The chemical problem at this site is that charged and nonpolar groups sit side by side, so a binder must cover hydrophobic surface while accommodating carboxylates and arginines that are costly to strip of water. The target is the ImmA/IrrE family metallo-endopeptidase of Tomitella fengzijianii. All structures and outcomes here are computed predictions, untested by experiment.

Target sequence: MRVRIEVVDPGPGRLGSYSHRRRTIRLRPGMNRRQARSVLAHELAHAHRGDEPTGSGWMDLRAEREADRLAAEYLIEADEVRIAEVAYGPNWPAIAYELEVSDHLLAVWRAERRRKVTCG

Starting minibinder, 88 residues: LKRKRRKLKAGRKEGIRLYQRVKNRLARLRRRLKRSNSPDKDLAKDVAKNKRRIERLERIKKVIEKKEREVEEEEEEEEEEEEEEEEE

Co-folded model of the target and the binder:
Amino acid sequence: MRVRIEVVDPGPGRLGSYSHRRRTIRLRPGMNRRQARSVLAHELAHAHRGDEPTGSGWMDLRAEREADRLAAEYLIEADEVRIAEVAYGPNWPAIAYELEVSDHLLAVWRAERRRKVTCG
Amino acid sequence: LKRKRRKLKAGRKEGIRLYQRVKNRLARLRRRLKRSNSPDKDLAKDVAKNKRRIERLERIKKVIEKKEREVEEEEEEEEEEEEEEEEE
């Protein structure tokens, strides 16, 4: 799948956006590496899913949750989190910094991991 | 303090094993990329991903080693304080 990536203002209140009609991701200029990686992975997840705004709040919210799950799964390795926990203890912001991901995506990953352990 | 030190040592050993696995995988990916007759974007992305994993693991290992030294220093300080109290 071919997707263009532009570093331009993606719109108010956003760090990134994806337009499936245009096959284009927009990333806000000036993000640090951790944030840029995390935002890009999130928008690539939308691209992979072929997401378009539906006008329905709950459908769009579900699409955002799915994009977050895919991005977290792509960027975050369980064995690296385990080793980082040894280094930093329960200091999750430090762990996110070290793993080069946003605090948000690490939280998503942790919530998803907890769900799988409970179901297993 | 001993329990904390054992946990750190175990974590450092696990980190070394993971580092070696990632390094071995990176070597295999680089050989495949070199043998490719044309650019393989997916393979090049995998190489870059594993190189970044190595960098992260090296930094985490250094942090664990630093904490091991700090725990050793705390144990030495506690032993010195106990010896001073016994002498009184």

Two binder helices lie against a mostly helical site, with helix 2 supplying most of the interface. Each mutant is made from the best binder so far, the incumbent, and compared with it.

Glu14→Phe replaces a helix 1 glutamate that salt-bridges the target's Arg82 and rests against it and Ile83. The edit is computed to be neutral. The ring covers target Asp79, Arg82 and Ile83, so added packing may offset the lost ion pair.

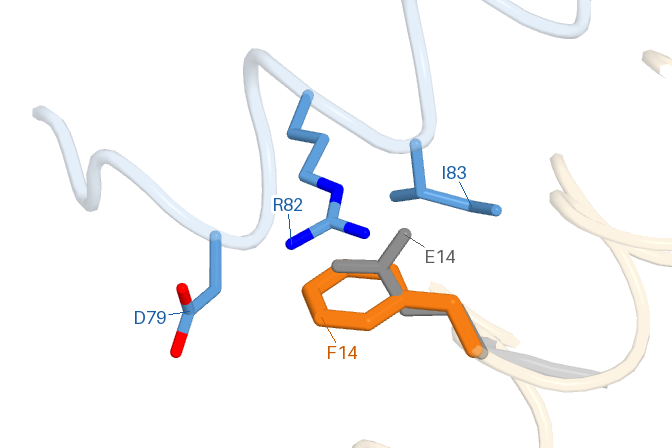
Glu14→Phe beside target Asp79, Arg82 and Ile83, with the old side chain gray, the new one orange and target residues blue. The close-ups each come from a single predicted structure, whose polar contacts are dashed; the text counts only contacts that most of the models share.

Gly15→Ala adds a methyl where helix 1 only grazes the target's Ile83. This is computed to be favorable, and the mutant becomes the incumbent. Alanine now sits against Ile83, probably filling a small gap while also steadying the helix.

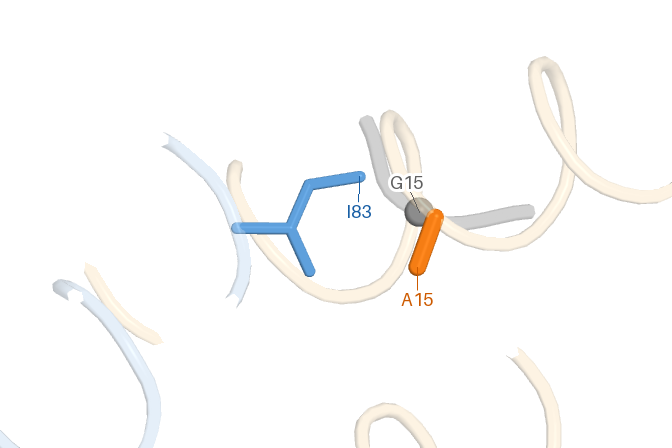
Gly15→Ala beside target Ile83.

On helix 2, Lys67→Asn shortens a residue that leans on the target's Ala87 and hydrogen-bonds to its backbone. The computed effect is negligible, and lysine stays. Asparagine keeps the hydrogen bond without the packing, suggesting that the packing is dispensable.

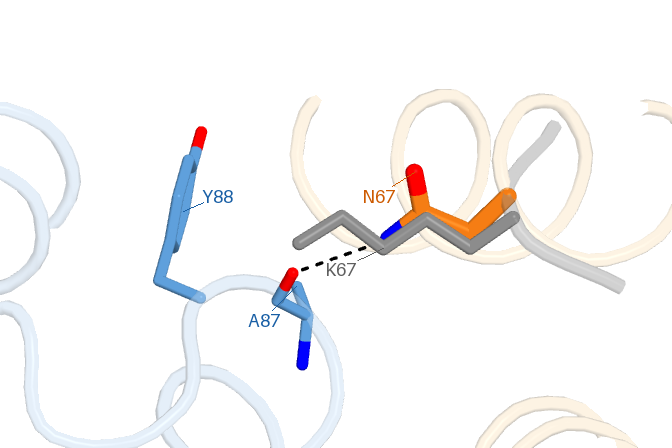
Lys67→Asn with target Ala87 and Tyr88.

The next mutant pairs Lys7→Tyr, at a helix 1 position that just brushes the target's Val86, with Glu83→Pro, in a binder loop without lasting target contact. The pair is computed to be favorable, and both edits are carried forward. Tyrosine lies against Val86, while proline gains no partner. The ring is the likelier cause, though neither edit is tested alone.

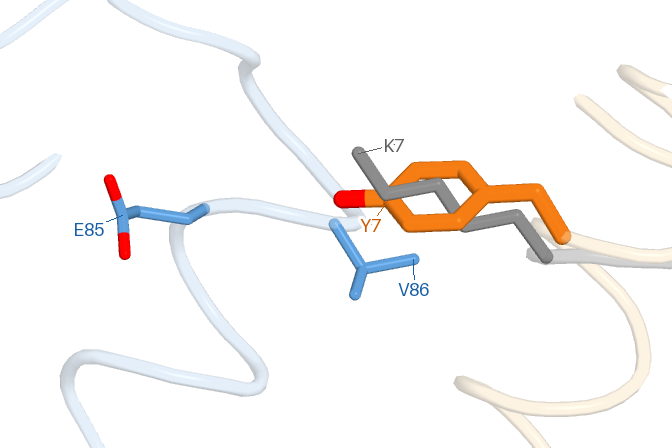
Lys7→Tyr near target Glu85 and Val86.

Arg59→Gly removes a helix 2 side chain paired with the target's Glu98, while Lys67→Glu reverses the charge beside target Ala87. Together they are computed to be strongly unfavorable. No reliable bound arrangement emerges, so new contacts cannot be read. Losing positive charge near an acidic surface, losing a hydrogen-bond donor and putting glycine in a helix could all contribute.

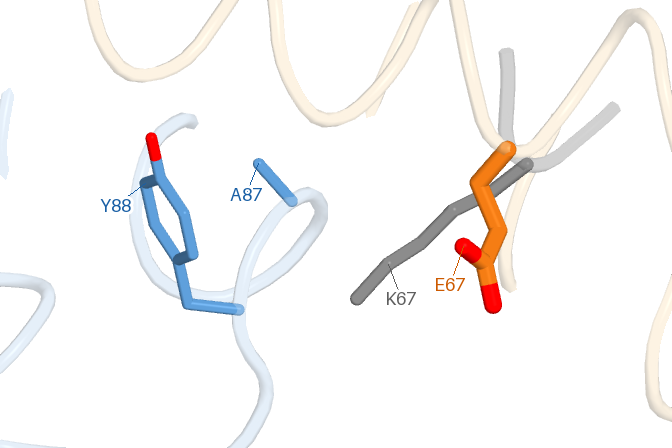
Lys67→Glu, overlaid on the incumbent's pose, with target Ala87 and Tyr88.

Leu18→Arg changes a helix 1 residue touching the target's Asp79, and Lys41→Ala removes a helix 2 charge near target Arg2. This mutant is computed to be level with the incumbent. The new arginine salt-bridges Asp79 but approaches target Arg82, the alanine has no steady partner, and binder Leu57 loses contact with target Ile83. Gains and costs plausibly cancel.

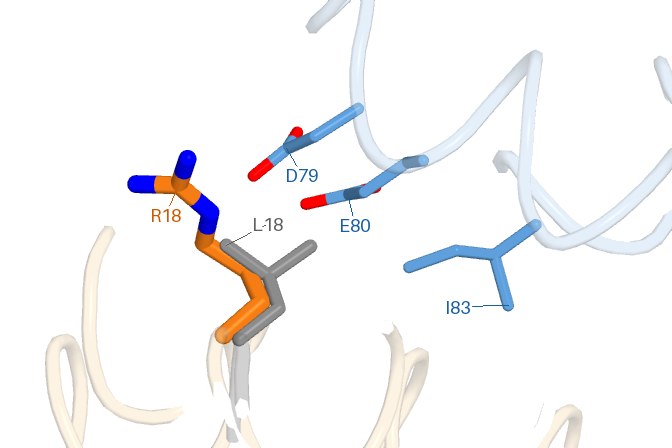
Leu18→Arg among target Asp79, Glu80 and Ile83.

Glu14→Ile comes with Val63→Phe. The glutamate engages the target's Arg82 and Ile83, and the helix 2 valine meets target Ala87 and Tyr88. The result is computed to be very unfavorable. Both new residues keep the nonpolar contacts, but the Arg82 bridge goes, and binder Lys49 and Arg53 let go of target Glu77. Since position 14 has already given up its charge harmlessly, the bulky ring at 63 may be shifting the helix, although isoleucine could share the blame.

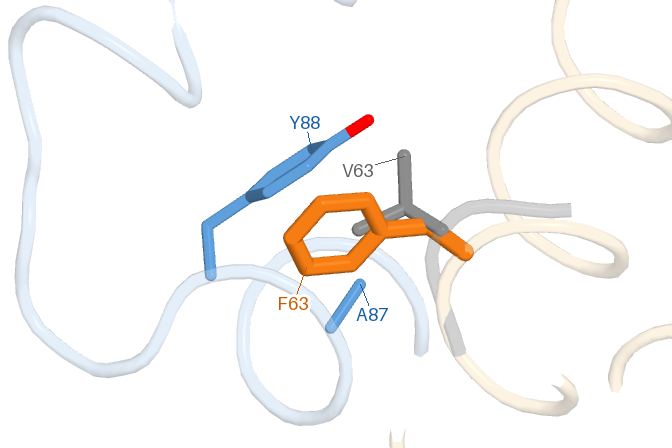
Val63→Phe next to target Ala87 and Tyr88.

Glu14→Asp shortens that same partner of the target's Arg82, and Leu57→Glu puts an acid where helix 2 touches target Ile83. The combination is computed to be markedly unfavorable. Aspartate preserves the old contacts, whereas binder Glu57 leaves Ile83 and sits near target Glu80; the bridge from binder Lys49 to target Glu77 also disappears. Trading hydrophobic contact for repulsion at 57 seems the likeliest cost.

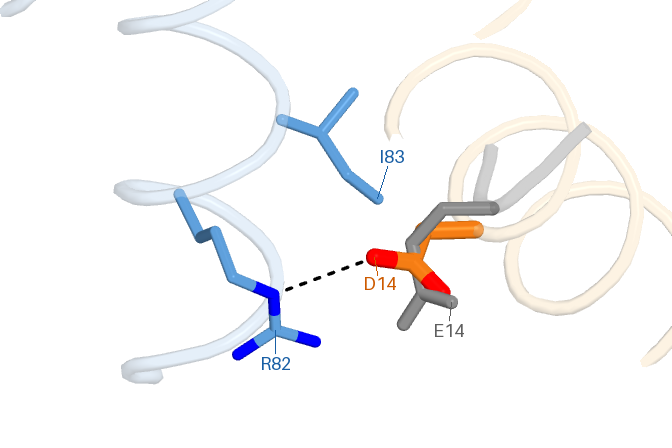
Glu14→Asp with target Arg82 and Ile83.

Lys45→Ala and Glu74→Leu alter helix 2 residues that have no persistent contact with the target. Their joint effect is computed to be neutral. Neither replacement engages the target, presumably explaining the indifference.

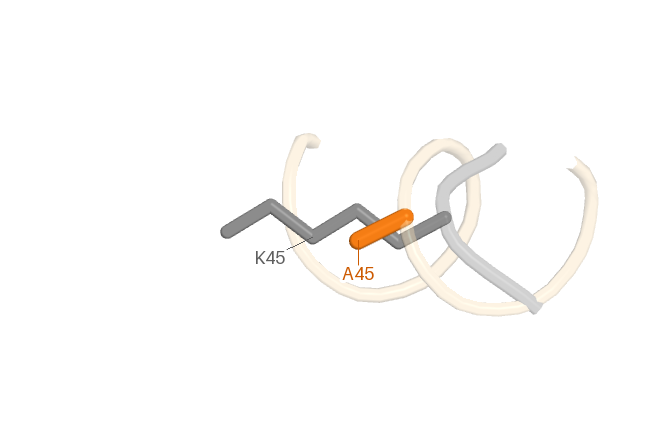
Lys45→Ala, with no target residue near enough to draw.

Leu57→Glu now accompanies Arg59→Lys, changing the residues that meet the target's Ile83 and Glu98, respectively. This mutant is computed to be highly unfavorable, and it cannot be placed on the target with confidence. Glutamate at 57 is common to two large setbacks, which casts suspicion on it, but lysine may also be a poor substitute for arginine.

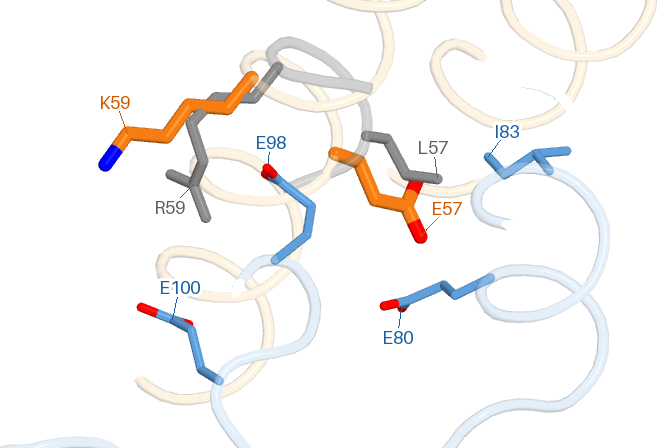
Leu57→Glu and Arg59→Lys, overlaid on the incumbent's pose, with target Glu80, Ile83, Glu98 and Glu100.

Ala15→Leu enlarges the side chain resting on the target's Ile83. It is computed to make little difference, so alanine remains. Leucine still touches Ile83, while binder Lys49 loses its bridge to target Glu77. Bulk beyond a methyl apparently brings no net gain.

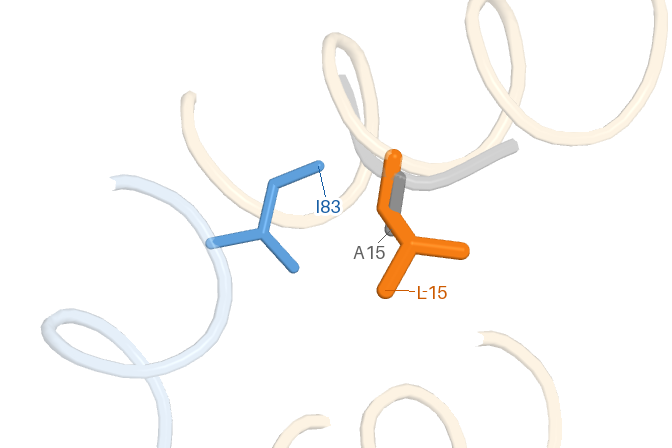
Ala15→Leu beside target Ile83.

Glu14→Phe returns beside the target's Arg82 and Ile83, this time with Arg53→Asn. That helix 2 arginine bridges target Asp79 and Glu80 and lies along Glu77. The edits are computed to be sharply unfavorable. Phenylalanine packs as before, but asparagine holds nothing, and binder Lys49 parts from Glu77. Because the phenylalanine alone is neutral in the starting design, losing the arginine probably does the damage.

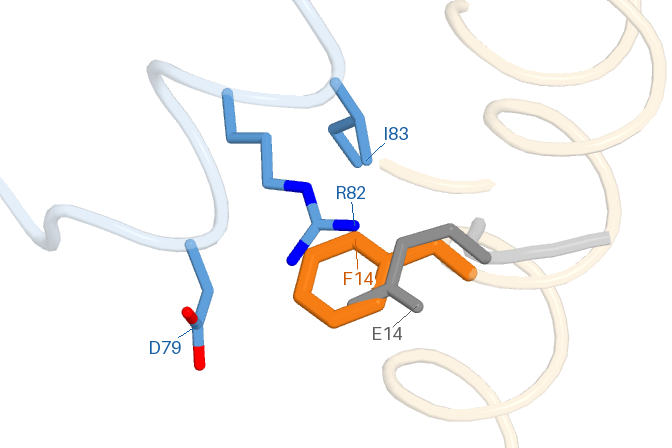
Glu14→Phe with target Asp79, Arg82 and Ile83.

Lys49→Arg and Leu57→Ile change the helix 2 residues that salt-bridge the target's Glu77 and touch its Ile83, respectively. Computed to be favorable, this mutant takes over as incumbent. Arginine keeps the bridge, lies against target Tyr74 and hydrogen-bonds to its backbone. Isoleucine retains Ile83, and binder Leu18 gains contact with target Glu80. Guanidinium's ability to engage several acceptors is an attractive explanation, but the edits are not separated.

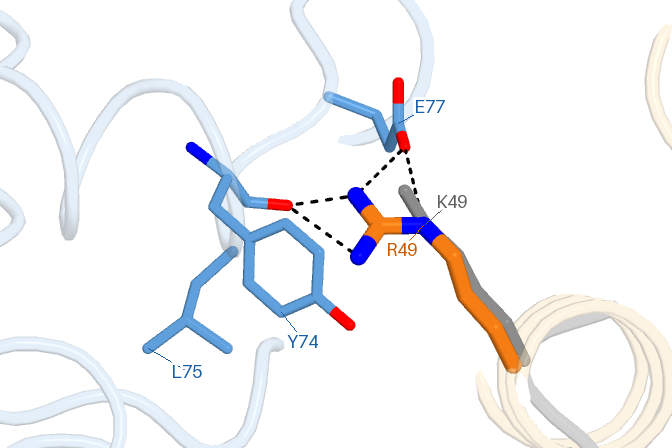
Lys49→Arg near target Tyr74, Leu75 and Glu77.

Arg52→Thr replaces a helix 2 arginine that pairs with the target's Glu100 but lies close to its Arg33. The exchange is computed to be neutral and is not kept. Threonine scarcely reaches either, so an attraction and a repulsion seem to vanish together.

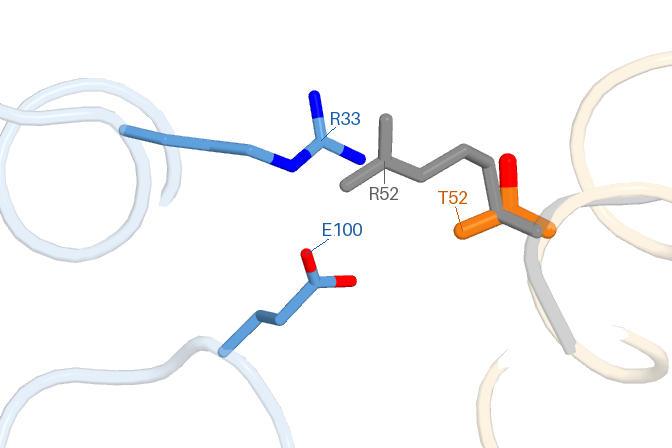
Arg52→Thr with target Arg33 and Glu100.

Ala15→Leu, against the target's Ile83, is next combined with Lys67→Val, at the residue bonded to the backbone of target Ala87. The outcome is computed to be strongly unfavorable. Leucine maintains its contact, but valine hardly meets Ala87 and has no side-chain donor. Leucine at 15 and asparagine at 67 are each tolerated in earlier incumbents, which points toward the missing hydrogen bond.

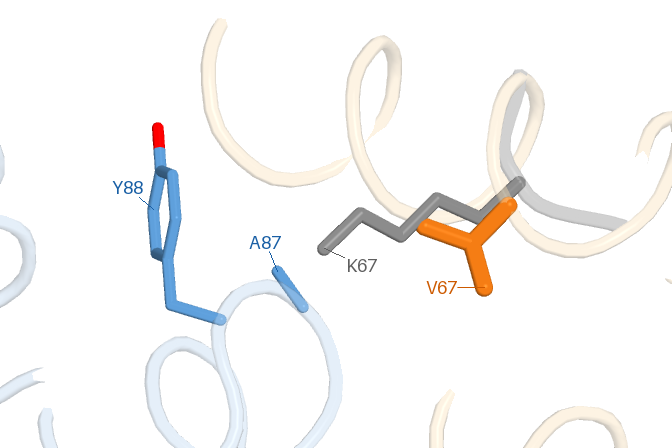
Lys67→Val beside target Ala87 and Tyr88.

Arg56→Asp and Arg59→Tyr replace neighboring arginines on helix 2. The former bridges the target's Glu80 and Glu100 and lies over Leu99 and Glu100, near Arg37; the latter bridges target Glu98 and Glu100. This pair is computed to be very unfavorable, leaving no trustworthy model of the complex. Removing both cations and adding a carboxylate probably spoils the match to this acidic patch.

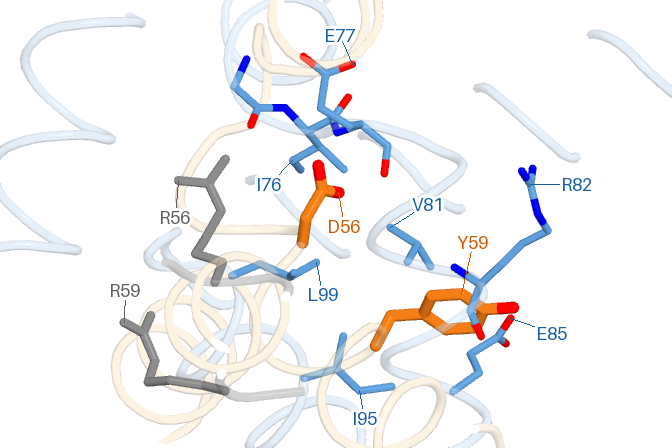
Arg56→Asp and Arg59→Tyr, overlaid on the incumbent's pose, with target Leu75, Ile76, Glu77, Val81, Arg82, Glu85, Ile95 and Leu99.

The best design carries Lys7→Tyr, Gly15→Ala, Lys49→Arg, Leu57→Ile and Glu83→Pro. It is computed to be far more favorable than the start, with a confidently predicted interface.

Final sequence: LKRKRRYLKAGRKEAIRLYQRVKNRLARLRRRLKRSNSPDKDLAKDVARNKRRIERIERIKKVIEKKEREVEEEEEEEEEEEPEEEEE

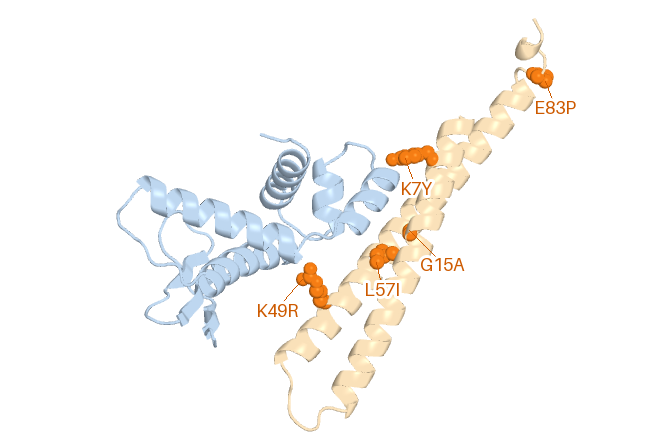
The final complex, with the target pale blue, the binder pale orange and side chains that differ from the start as orange spheres.

The predictions favor a binder that lays positive charge along the target's Glu77, Asp79, Glu80, Glu98 and Glu100. Arginines at binder positions 49, 53, 56 and 59 do this, supported by Arg21, although the evidence for those four comes from paired edits. Alongside, the target's Ile83, Ala84, Val86, Ala87 and Tyr88 are best covered by the binder's Tyr7, a small Ala15 and aliphatic residues at 57, 60, 63 and 64. A hydrogen-bond donor at binder position 67 appears to suit the backbone of target Ala87.

Binder positions 14, 18 and 52 allow some latitude, as do the peripheral 41, 45 and 74. With the same caution about paired edits, the predictions argue against acids at 56, 57 or 67, a large ring at 63, valine at 67, and removing the central arginines that face the target's carboxylates.